Fitting a minibinder to a prophage repressor-like protein

An exposed protein surface that mixes hydrocarbon, charge and backbone polar groups poses an awkward problem. A partner must cover the nonpolar patches while replacing the hydrogen bonds that polar groups would otherwise make with water. The prophage repressor-like protein of Ligilactobacillus ruminis presented such a surface, built from strands, loops and parts of helices, to an 81-residue minibinder. All structures and binding effects described here came from computation, not measurement.

The target sequence, possibly one domain of the protein, was: MQSKEIYPLGLLKFKTKRDGTVNELTQWLLNFAFSHGIGYTLTGELPPDVPSCAIPARQAIIINTNYEKKEHIPFIIAHEIGHVLNGDSGTCYYSTYAARSKYEAAANRFAIGLIRRYAESKGDSSCSYIKFAETWCIPSDLYENVKEEFNRY

The starting binder was: DEEEEVEELLKELAENDSTIDEVVDKLKKLGDDVDVVVVKDDDGRDLLIIFFPEDNNRLIILWFKGGVLRPFIIYHQQRPQ

In silico complex, binder last:
């Protein structure tokens, strides 16, 4: 029997000194989605500025691998998984700003926590939230959120 | 083959510079053979995702620019049973 394919199509290479680490994180996140019943689609055929999305009602995520800031794609994957697992029905409909902000903040917290879990599984127990955010390519406008998650004790 | 029928319809709609409303209207005429999700963007870069209820591994992603359907690709999502 043929394996039901595990490797996503269209996965992009990152050409930084962190290429191997980011690719491994990406694969781990996609495996995490799969193991939690989340269908994922990677596409390189959308314009660079079209955002990735989640469709929680269908337990599905769509990842635009042509995104301009390719180093942020692992975080974006984790963020969209967060929308699905949080059950954020409003994000697909773009219903209200306040509701979107609340759902976006929760998805960001989920993504930071999920990537932190991965980092710890690889023996990276950095105490510095800045080093964590730099290592794992967390978007810079979320560094205060990373700090908050590191101080949540 | 529902996917092939949908693909032929979408090619015609793309050649006619169809709008998202026209595409949705035509897809609705296919009835319950397809499941259509609209994802709206503030900048008018709407996405339309077509799921096939009888085949959870297939979907089509359509995108619109300036209100007009752009070329599309058929995808196979990775999904557990």
């Amino acid at each position: 029997m043929q394996s039901k394919e595990i490797y996503p199509l269209g996965l992009l290479k990152f050409k930084t000194k962190r290429d191997g680490t980011v690719n491994e994180l990406t694969q781990w996140l996609l495996n995490f989605a799969f193991s939690h019943g989340i269908g994922y689609t990677l596409t390189g055929e959308l314009p660079p500025d079209v955002p990735s999305c989640a469709i929680p009602a269908r337990q599905a995520i769509i990842i635009n691998t042509n995104y301009e800031k390719k180093e942020h794609i692992p975080f974006i994957i984790a963020h969209e998984i967060g929308h699905v697992l949080n059950g954020d029905s409003g994000t697909c409909y773009y219903s209200t700003y306040a509701a979107r902000s609340k759902y976006e903040a929760a998805a960001n917290r989920f993504a930071i926590g999920l990537i932190r879990r991965y980092a710890e599984s690889k023996g990276d127990s950095s105490c510095s939230y800045i080093k964590f955010a730099e290592t794992w390519c967390i978007p810079s406008d979320l560094y205060e959120n990373v700090k908050e998650e590191f101080n949540r004790y | 083959d529902e996917e092939e029928e949908v693909e032929e319809l979408l090619k015609e709609l793309a050649e006619n510079d169809s709008t998202i409303d026209e595409v949705v209207d035509k897809l609705k005429k296919l009835g319950d053979d397809v499941d259509v999700v609209v994802v709206k963007d503030d900048d008018g870069r709407d996405l339309l995702i077509i799921f096939f209820p009888e085949d959870n591994n297939r979907l089509i992603i359509l995108w619109f620019k300036g209100g007009v359907l752009r070329p599309f690709i058929i995808y196979h999502q990775q999904r557990p049973q």

The binder met the target with four strands and a C-terminal tail. Each variant was made from, and compared with, the best design so far, called the parent.

The first substitution, W63I, was expected to reduce affinity. Trp63, on the binder's third strand, had rested on target Leu46 and Pro47, whereas isoleucine reached only Pro47. The binder shifted and lost packing against target Thr41, Glu45 and Ala60, suggesting that coverage of this nonpolar loop helped to position it.

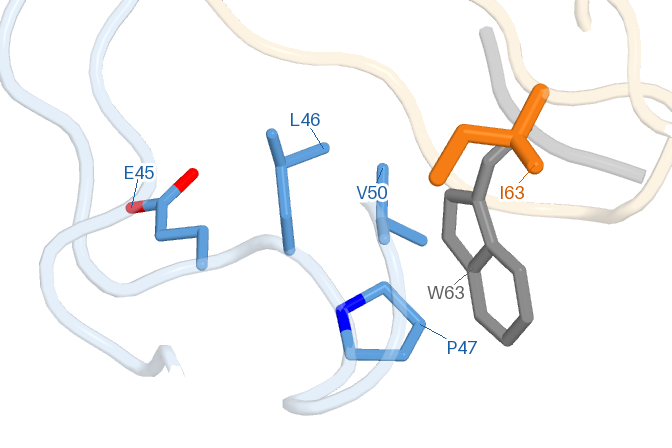
W63I beside target Leu46 and Pro47, with the old side chain gray, the new one orange and target residues blue. Only one of the repeated predictions is pictured each time, with dashes for its possible hydrogen bonds; a bond that most other predictions lack is treated as absent in the text.

Together, V39A, F51L and P80G were expected to reduce affinity sharply, and no reliable bound structure emerged. In the parent, Phe51 on the second strand had covered target Ile55, Arg58 and Ala60, Pro80 in the tail had met target Phe34 and Gly37, and Val39 on the first strand had grazed target Cys53. Each substitution removed nonpolar surface, but their effects could not be separated.

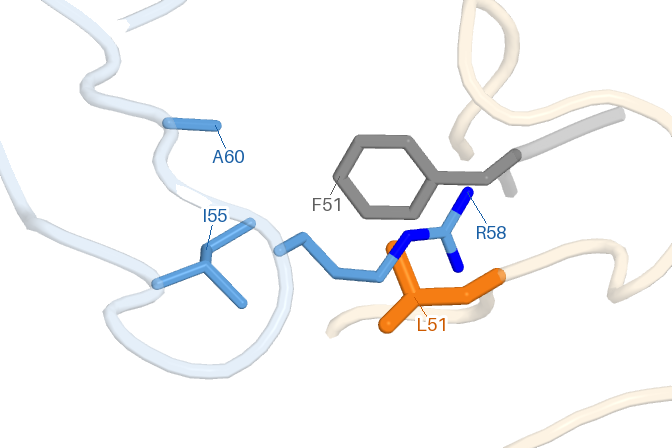
F51L with target Ile55, Arg58 and Ala60.

Y75Q, on the fourth strand, was expected to enhance affinity. Glutamine preserved tyrosine's packing on target Thr41 and Thr43, though not its hydrogen bond to Thr43 in this model. Binder Ile73 gained contact with target Leu46, and binder Val39 with target Tyr93. A slimmer polar side chain may have suited the threonines and let the strands settle. This variant became the parent.

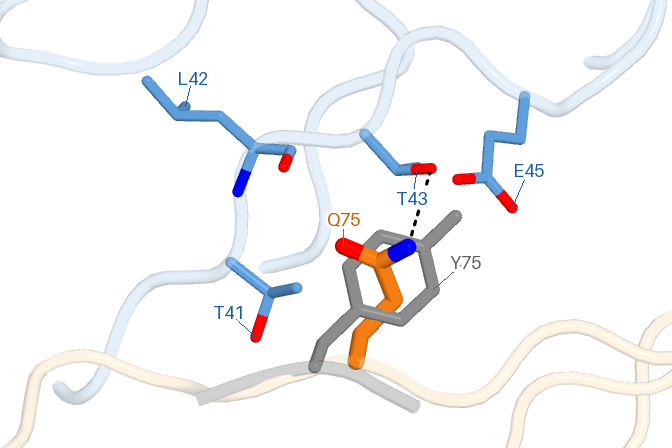
Y75Q with target Thr41, Thr43 and Glu45.

The combination of R45K, Q78I and P80A was also expected to enhance affinity. Lys45, on the second strand, gave up arginine's hydrogen bond to the backbone of target Asp49 but packed against that residue and Pro51. In the tail, Ile78 kept the backbone hydrogen bond to target Tyr40 and added contact with Phe34, a natural partner for a hydrocarbon side chain. Ala80 still touched that ring, and binder Arg79 gained a hydrogen bond to the backbone of target Gly37. All three substitutions were carried forward, with the credit as yet undivided.

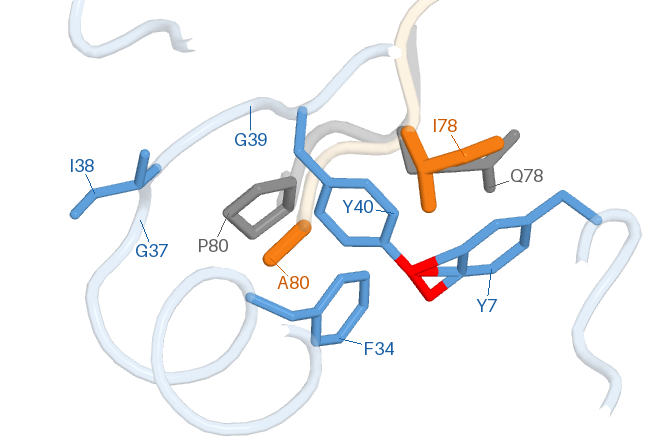
Q78I and P80A with target Phe34, Gly37 and Tyr40.

For V39Q, Q77R and A80P together, the expectation was a large reduction in affinity. Gln39 retained valine's contact with target Cys53 and added Tyr93, Arg77 in the tail made only glancing contacts, and Pro80 spread onto target Gly37 and Ile38. However, binder Arg79 lost its hydrogen bonds to the backbone of target Gly37 and Arg58, and binder Gln75 lost one to target Glu45. The added packing apparently did not compensate.

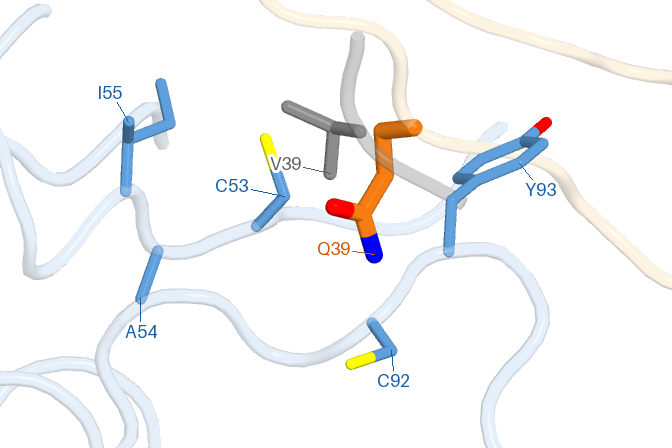
V39Q with target Cys53, Ile55 and Tyr93.

V38P was expected to leave affinity about unchanged. This first-strand position lost its contact with target Tyr93 and merely brushed Thr91, while binder Lys45 left target Pro51. Neither contact seemed essential, and the parent was retained.

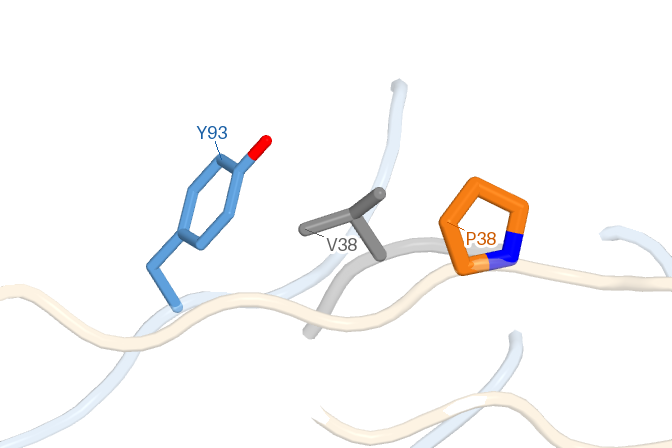
V38P near target Tyr93.

A variant carrying V39Q, G66P and Q77R was expected to reduce affinity greatly. It yielded no dependable complex from which to read new contacts. Gly66, in a binder loop, had made no lasting contact with the target, and the other two substitutions were shared with an earlier unfavorable variant, which cast suspicion on them.

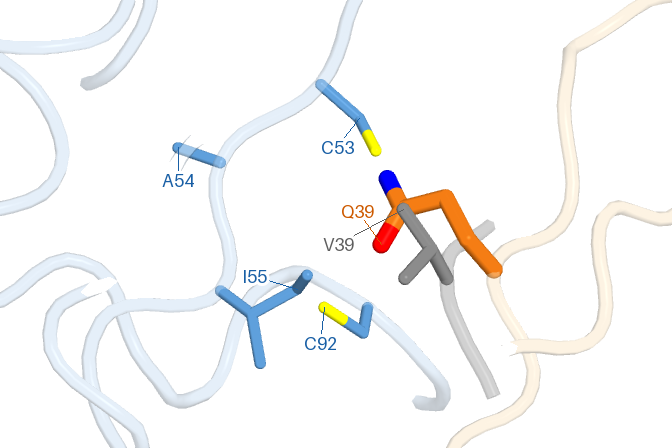
V39Q with target Cys53, Ile55 and Cys92.

With W63L, affinity was expected to be enhanced. Leucine kept tryptophan's contacts with target Leu46 and Pro47 and added Val50. Elsewhere, binder Leu59 met target Thr41 and binder Lys65 formed a salt bridge with target Asp49, although contacts with target Pro51 were lost. Leucine and isoleucine have the same composition, so their opposite outcomes pointed to shape: branching farther from the backbone probably fitted this loop better. The variant became the new parent.

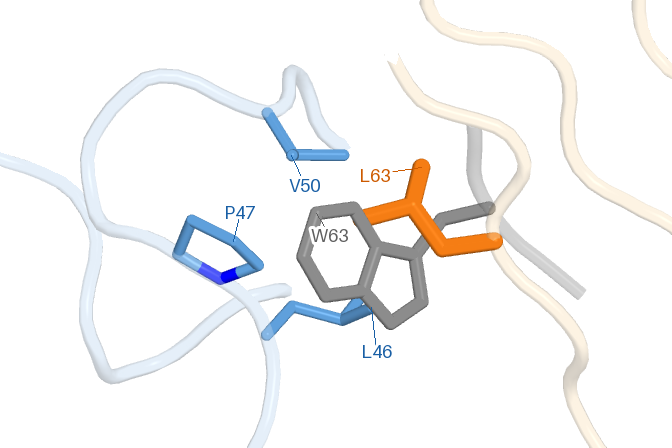
W63L with target Leu46, Pro47 and Val50.

Combining V38P, V39Q and H76T was expected to reduce affinity substantially. Position 39 lost its hold on target Cys53, while Pro38 and the fourth-strand Thr76 barely reached the target. Binder Leu63 also slipped off target Leu46. Since V38P had been neutral in an earlier parent, V39Q was the likelier cause, though H76T could not be excluded.

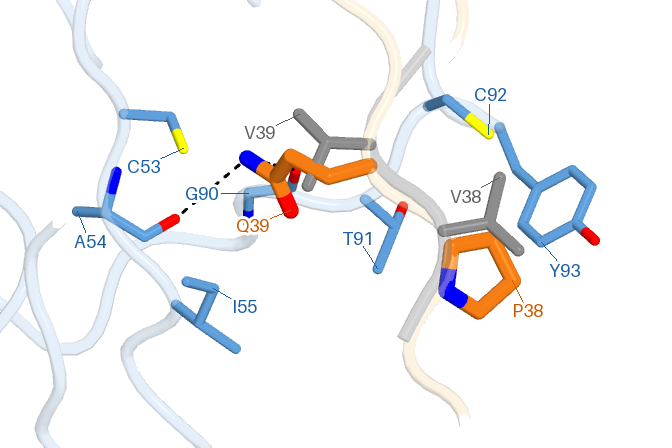
V39Q and V38P with target Cys53, Thr91 and Cys92.

D42T, K45R and A80P were jointly expected to reduce affinity. Thr42, in a binder loop, lost aspartate's faint contact with target Arg100. Arg45 regained the hydrogen bond to the backbone of target Asp49 and reached Pro51 and Tyr93. Pro80 again broadened its packing, while binder Arg79 lost its bond to target Gly37. A longer list of contacts was thus no guarantee of improvement.

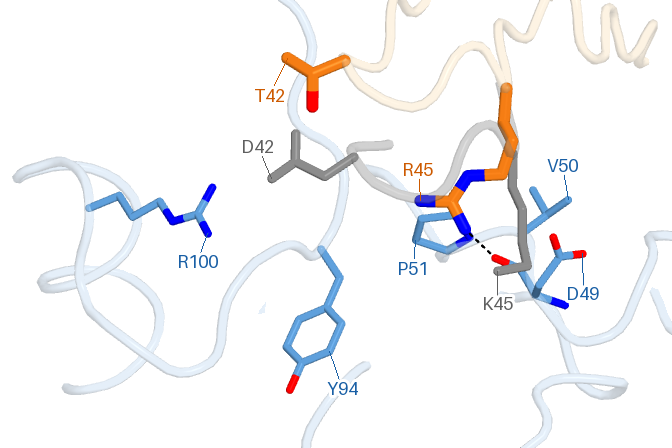
K45R and D42T with target Asp49, Pro51 and Arg100.

On its own, A80P was expected to reduce affinity too. Proline touched target Gly37 and Ile38 as well as the Phe34 that alanine had met, but the hydrogen bonds from binder Arg79 to target Gly37 and from binder Gln75 to target Glu45 disappeared. Its rigid ring may have hindered the tail's fit, implying that P80A had contributed to the earlier gain.

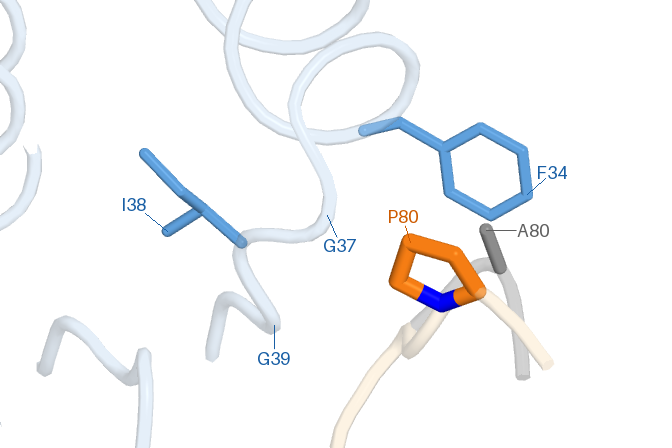
A80P with target Phe34, Gly37 and Ile38.

Adding K40R and D42T to A80P gave a variant that was likewise expected to reduce affinity. Arg40, in a binder loop, formed a backbone hydrogen bond to target Tyr93, Thr42 made no stable contact, and Pro80 lay on target Phe34 and Gly37. Binder Gln75 again lost its bond to target Glu45. The loop substitutions did not offset the proline.

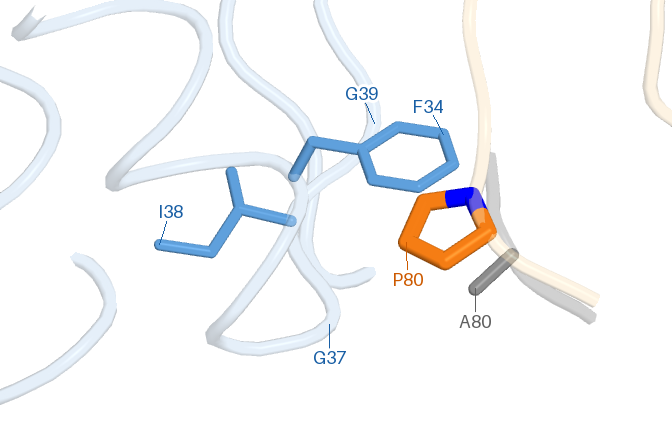
A80P with target Phe34 and Gly37.

V39Q alone was expected to reduce affinity severely. Glutamine still packed on target Cys53, and only the contact of binder Leu59 with target Thr41 was lost, so contacts did not explain the size of the effect. Plausibly, the amide shed water without finding a partner, or the strand missed valine's preference for an extended backbone. This substitution could account for the poor showing of every combination containing it.

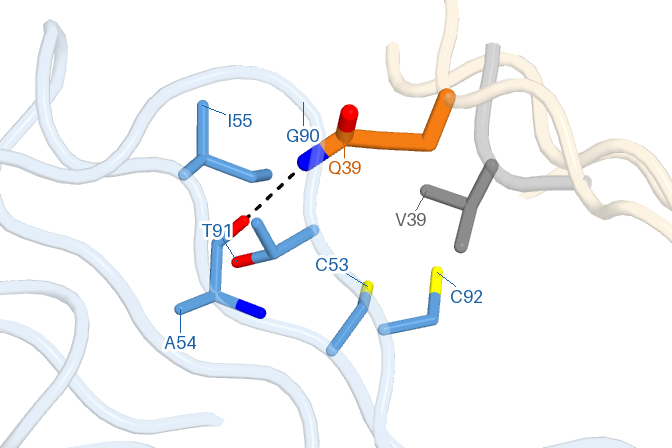
V39Q with target Cys53 and Ile55.

For Q77R by itself, a large reduction in affinity was expected. Gln77 had packed on target Gly39, whereas arginine only skimmed Tyr40, Thr41, Arg58 and Ala60. Binder Arg79 lost its bond to target Gly37, and binder Leu63 left target Leu46. The longer side chain may have fitted poorly, and its positive charge near target Arg58 may have added repulsion.

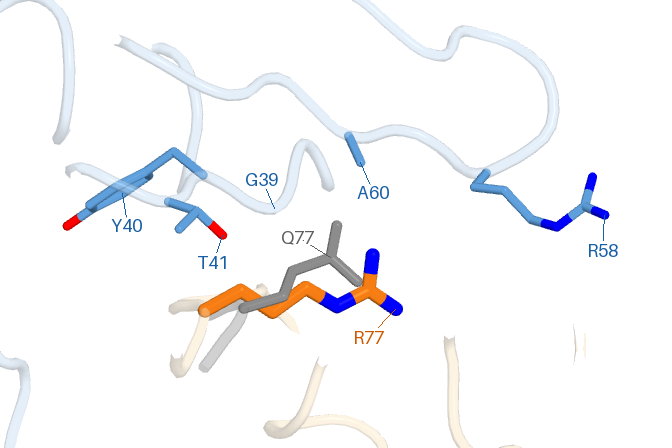
Q77R with target Gly39, Arg58 and Ala60.

Little change in affinity was expected from R70Q. This binder loop residue had only grazed target Pro47, and glutamine made no persistent contact. Binder Lys65 lost its salt bridge with target Asp49, while binder Val39 and Asp41 gained contacts with target Tyr93. The position appeared peripheral, and the parent stayed.

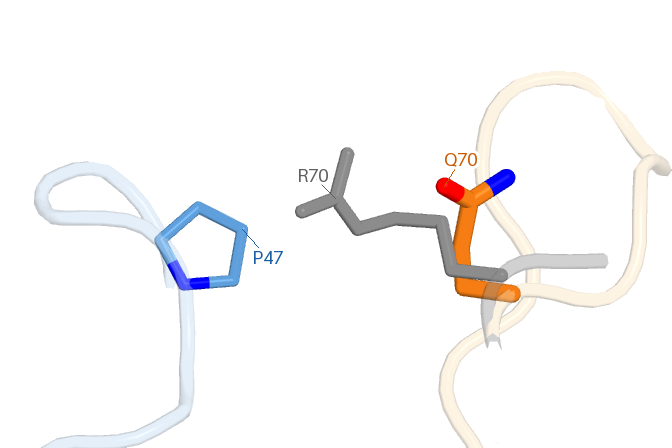
R70Q near target Pro47.

The set V38M, K45R and L59F was expected to reduce affinity markedly. Each made a new interaction: Met38 with target Tyr93, Arg45 through a salt bridge with target Asp49, and Phe59, on the third strand, with target Ile62. Yet binder Val37, Phe51 and Leu63 lost target Arg58, Ala60 and Val50, respectively, suggesting that local gains had disturbed the wider fit.

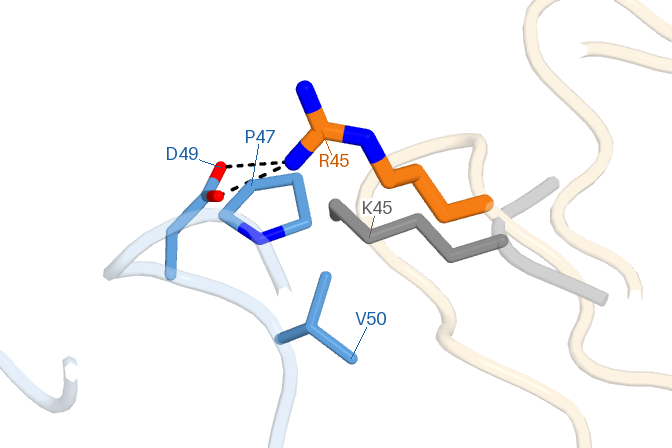
K45R with target Pro47, Asp49 and Val50.

A steep reduction in affinity was expected for Q77I, I78N and A80P together. Ile77 extended from target Gly39 to Tyr40 and Ala60, Asn78 added a hydrogen bond to the backbone of target Tyr40, and Pro80 stayed on target Phe34. Binder Val37, Val39 and Phe51 meanwhile lost target Arg58, Cys53 and Ala60. Proline alone had cost less, so the other substitutions probably contributed, perhaps by placing a polar amide against the target's aromatic rings.

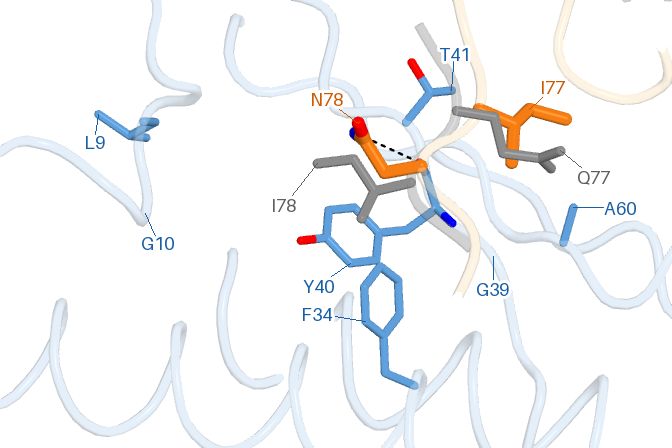
I78N and Q77I with target Phe34, Tyr40 and Ala60.

L59F in isolation was expected to reduce affinity strongly. Phenylalanine kept leucine's contact with target Thr41 and added Ile62, but binder Val37 and Phe51 again lost target Arg58 and Ala60, and binder Leu63 lost target Leu46. The ring seemed to act as a wedge, which could also explain the earlier combination that included it.

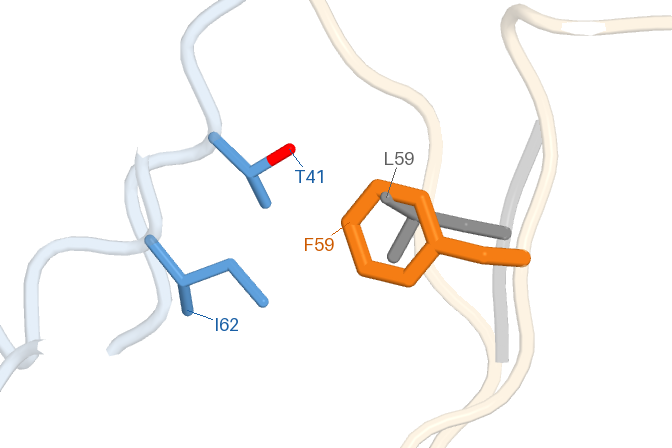
L59F with target Thr41 and Ile62.

A80V was expected to reduce affinity. Like alanine, valine packed only on target Phe34, while binder Leu59, Leu63 and Lys65 lost target Thr41, Leu46 and Asp49. The link to these distant losses was unclear, but both valine and proline fared worse than alanine, consistent with a preference for a small side chain.

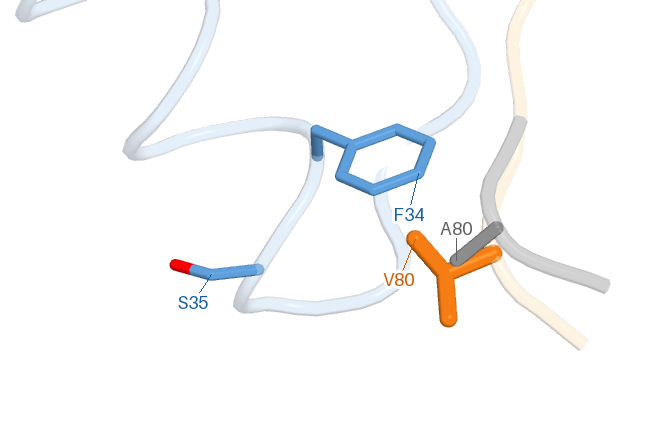
A80V with target Phe34 and Ser35.

The best design overall carried R45K, W63L, Y75Q, Q78I and P80A. Its interface was modelled with confidence, and it was expected to bind far better than the starting design.

Its sequence was: DEEEEVEELLKELAENDSTIDEVVDKLKKLGDDVDVVVVKDDDGKDLLIIFFPEDNNRLIILLFKGGVLRPFIIQHQIRAQ

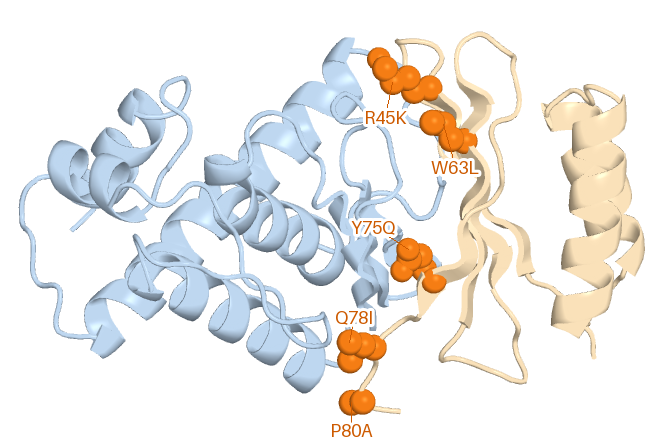
The final complex, with the target pale blue, the binder pale orange and side chains that differ from the start as orange spheres.

The predictions favored a closely fitted nonpolar face on the binder's strands: Val37, Ile49 and Phe51 around target Ile55, Val39 on Cys53, Leu59 on Thr41, and Leu63 across Leu46, Pro47 and Val50. Polar binder residues bordered it, with Asp35 pairing with target Arg58, Lys45 and Lys65 beside target Asp49, and Gln75 hydrogen bonding to target Thr43 and Glu45 in the final model. In the tail, they favored neutral Gln77, nonpolar Ile78 and small Ala80, the last two against target Phe34, with Arg79 bonding to the target's backbone. Binder positions 38 and 70 tolerated the single substitutions tried. The predictions argued against glutamine at binder position 39, phenylalanine at 59, isoleucine at 63, arginine at 77, and proline or valine at 80, and more generally against extra contacts gained at the expense of the surrounding fit.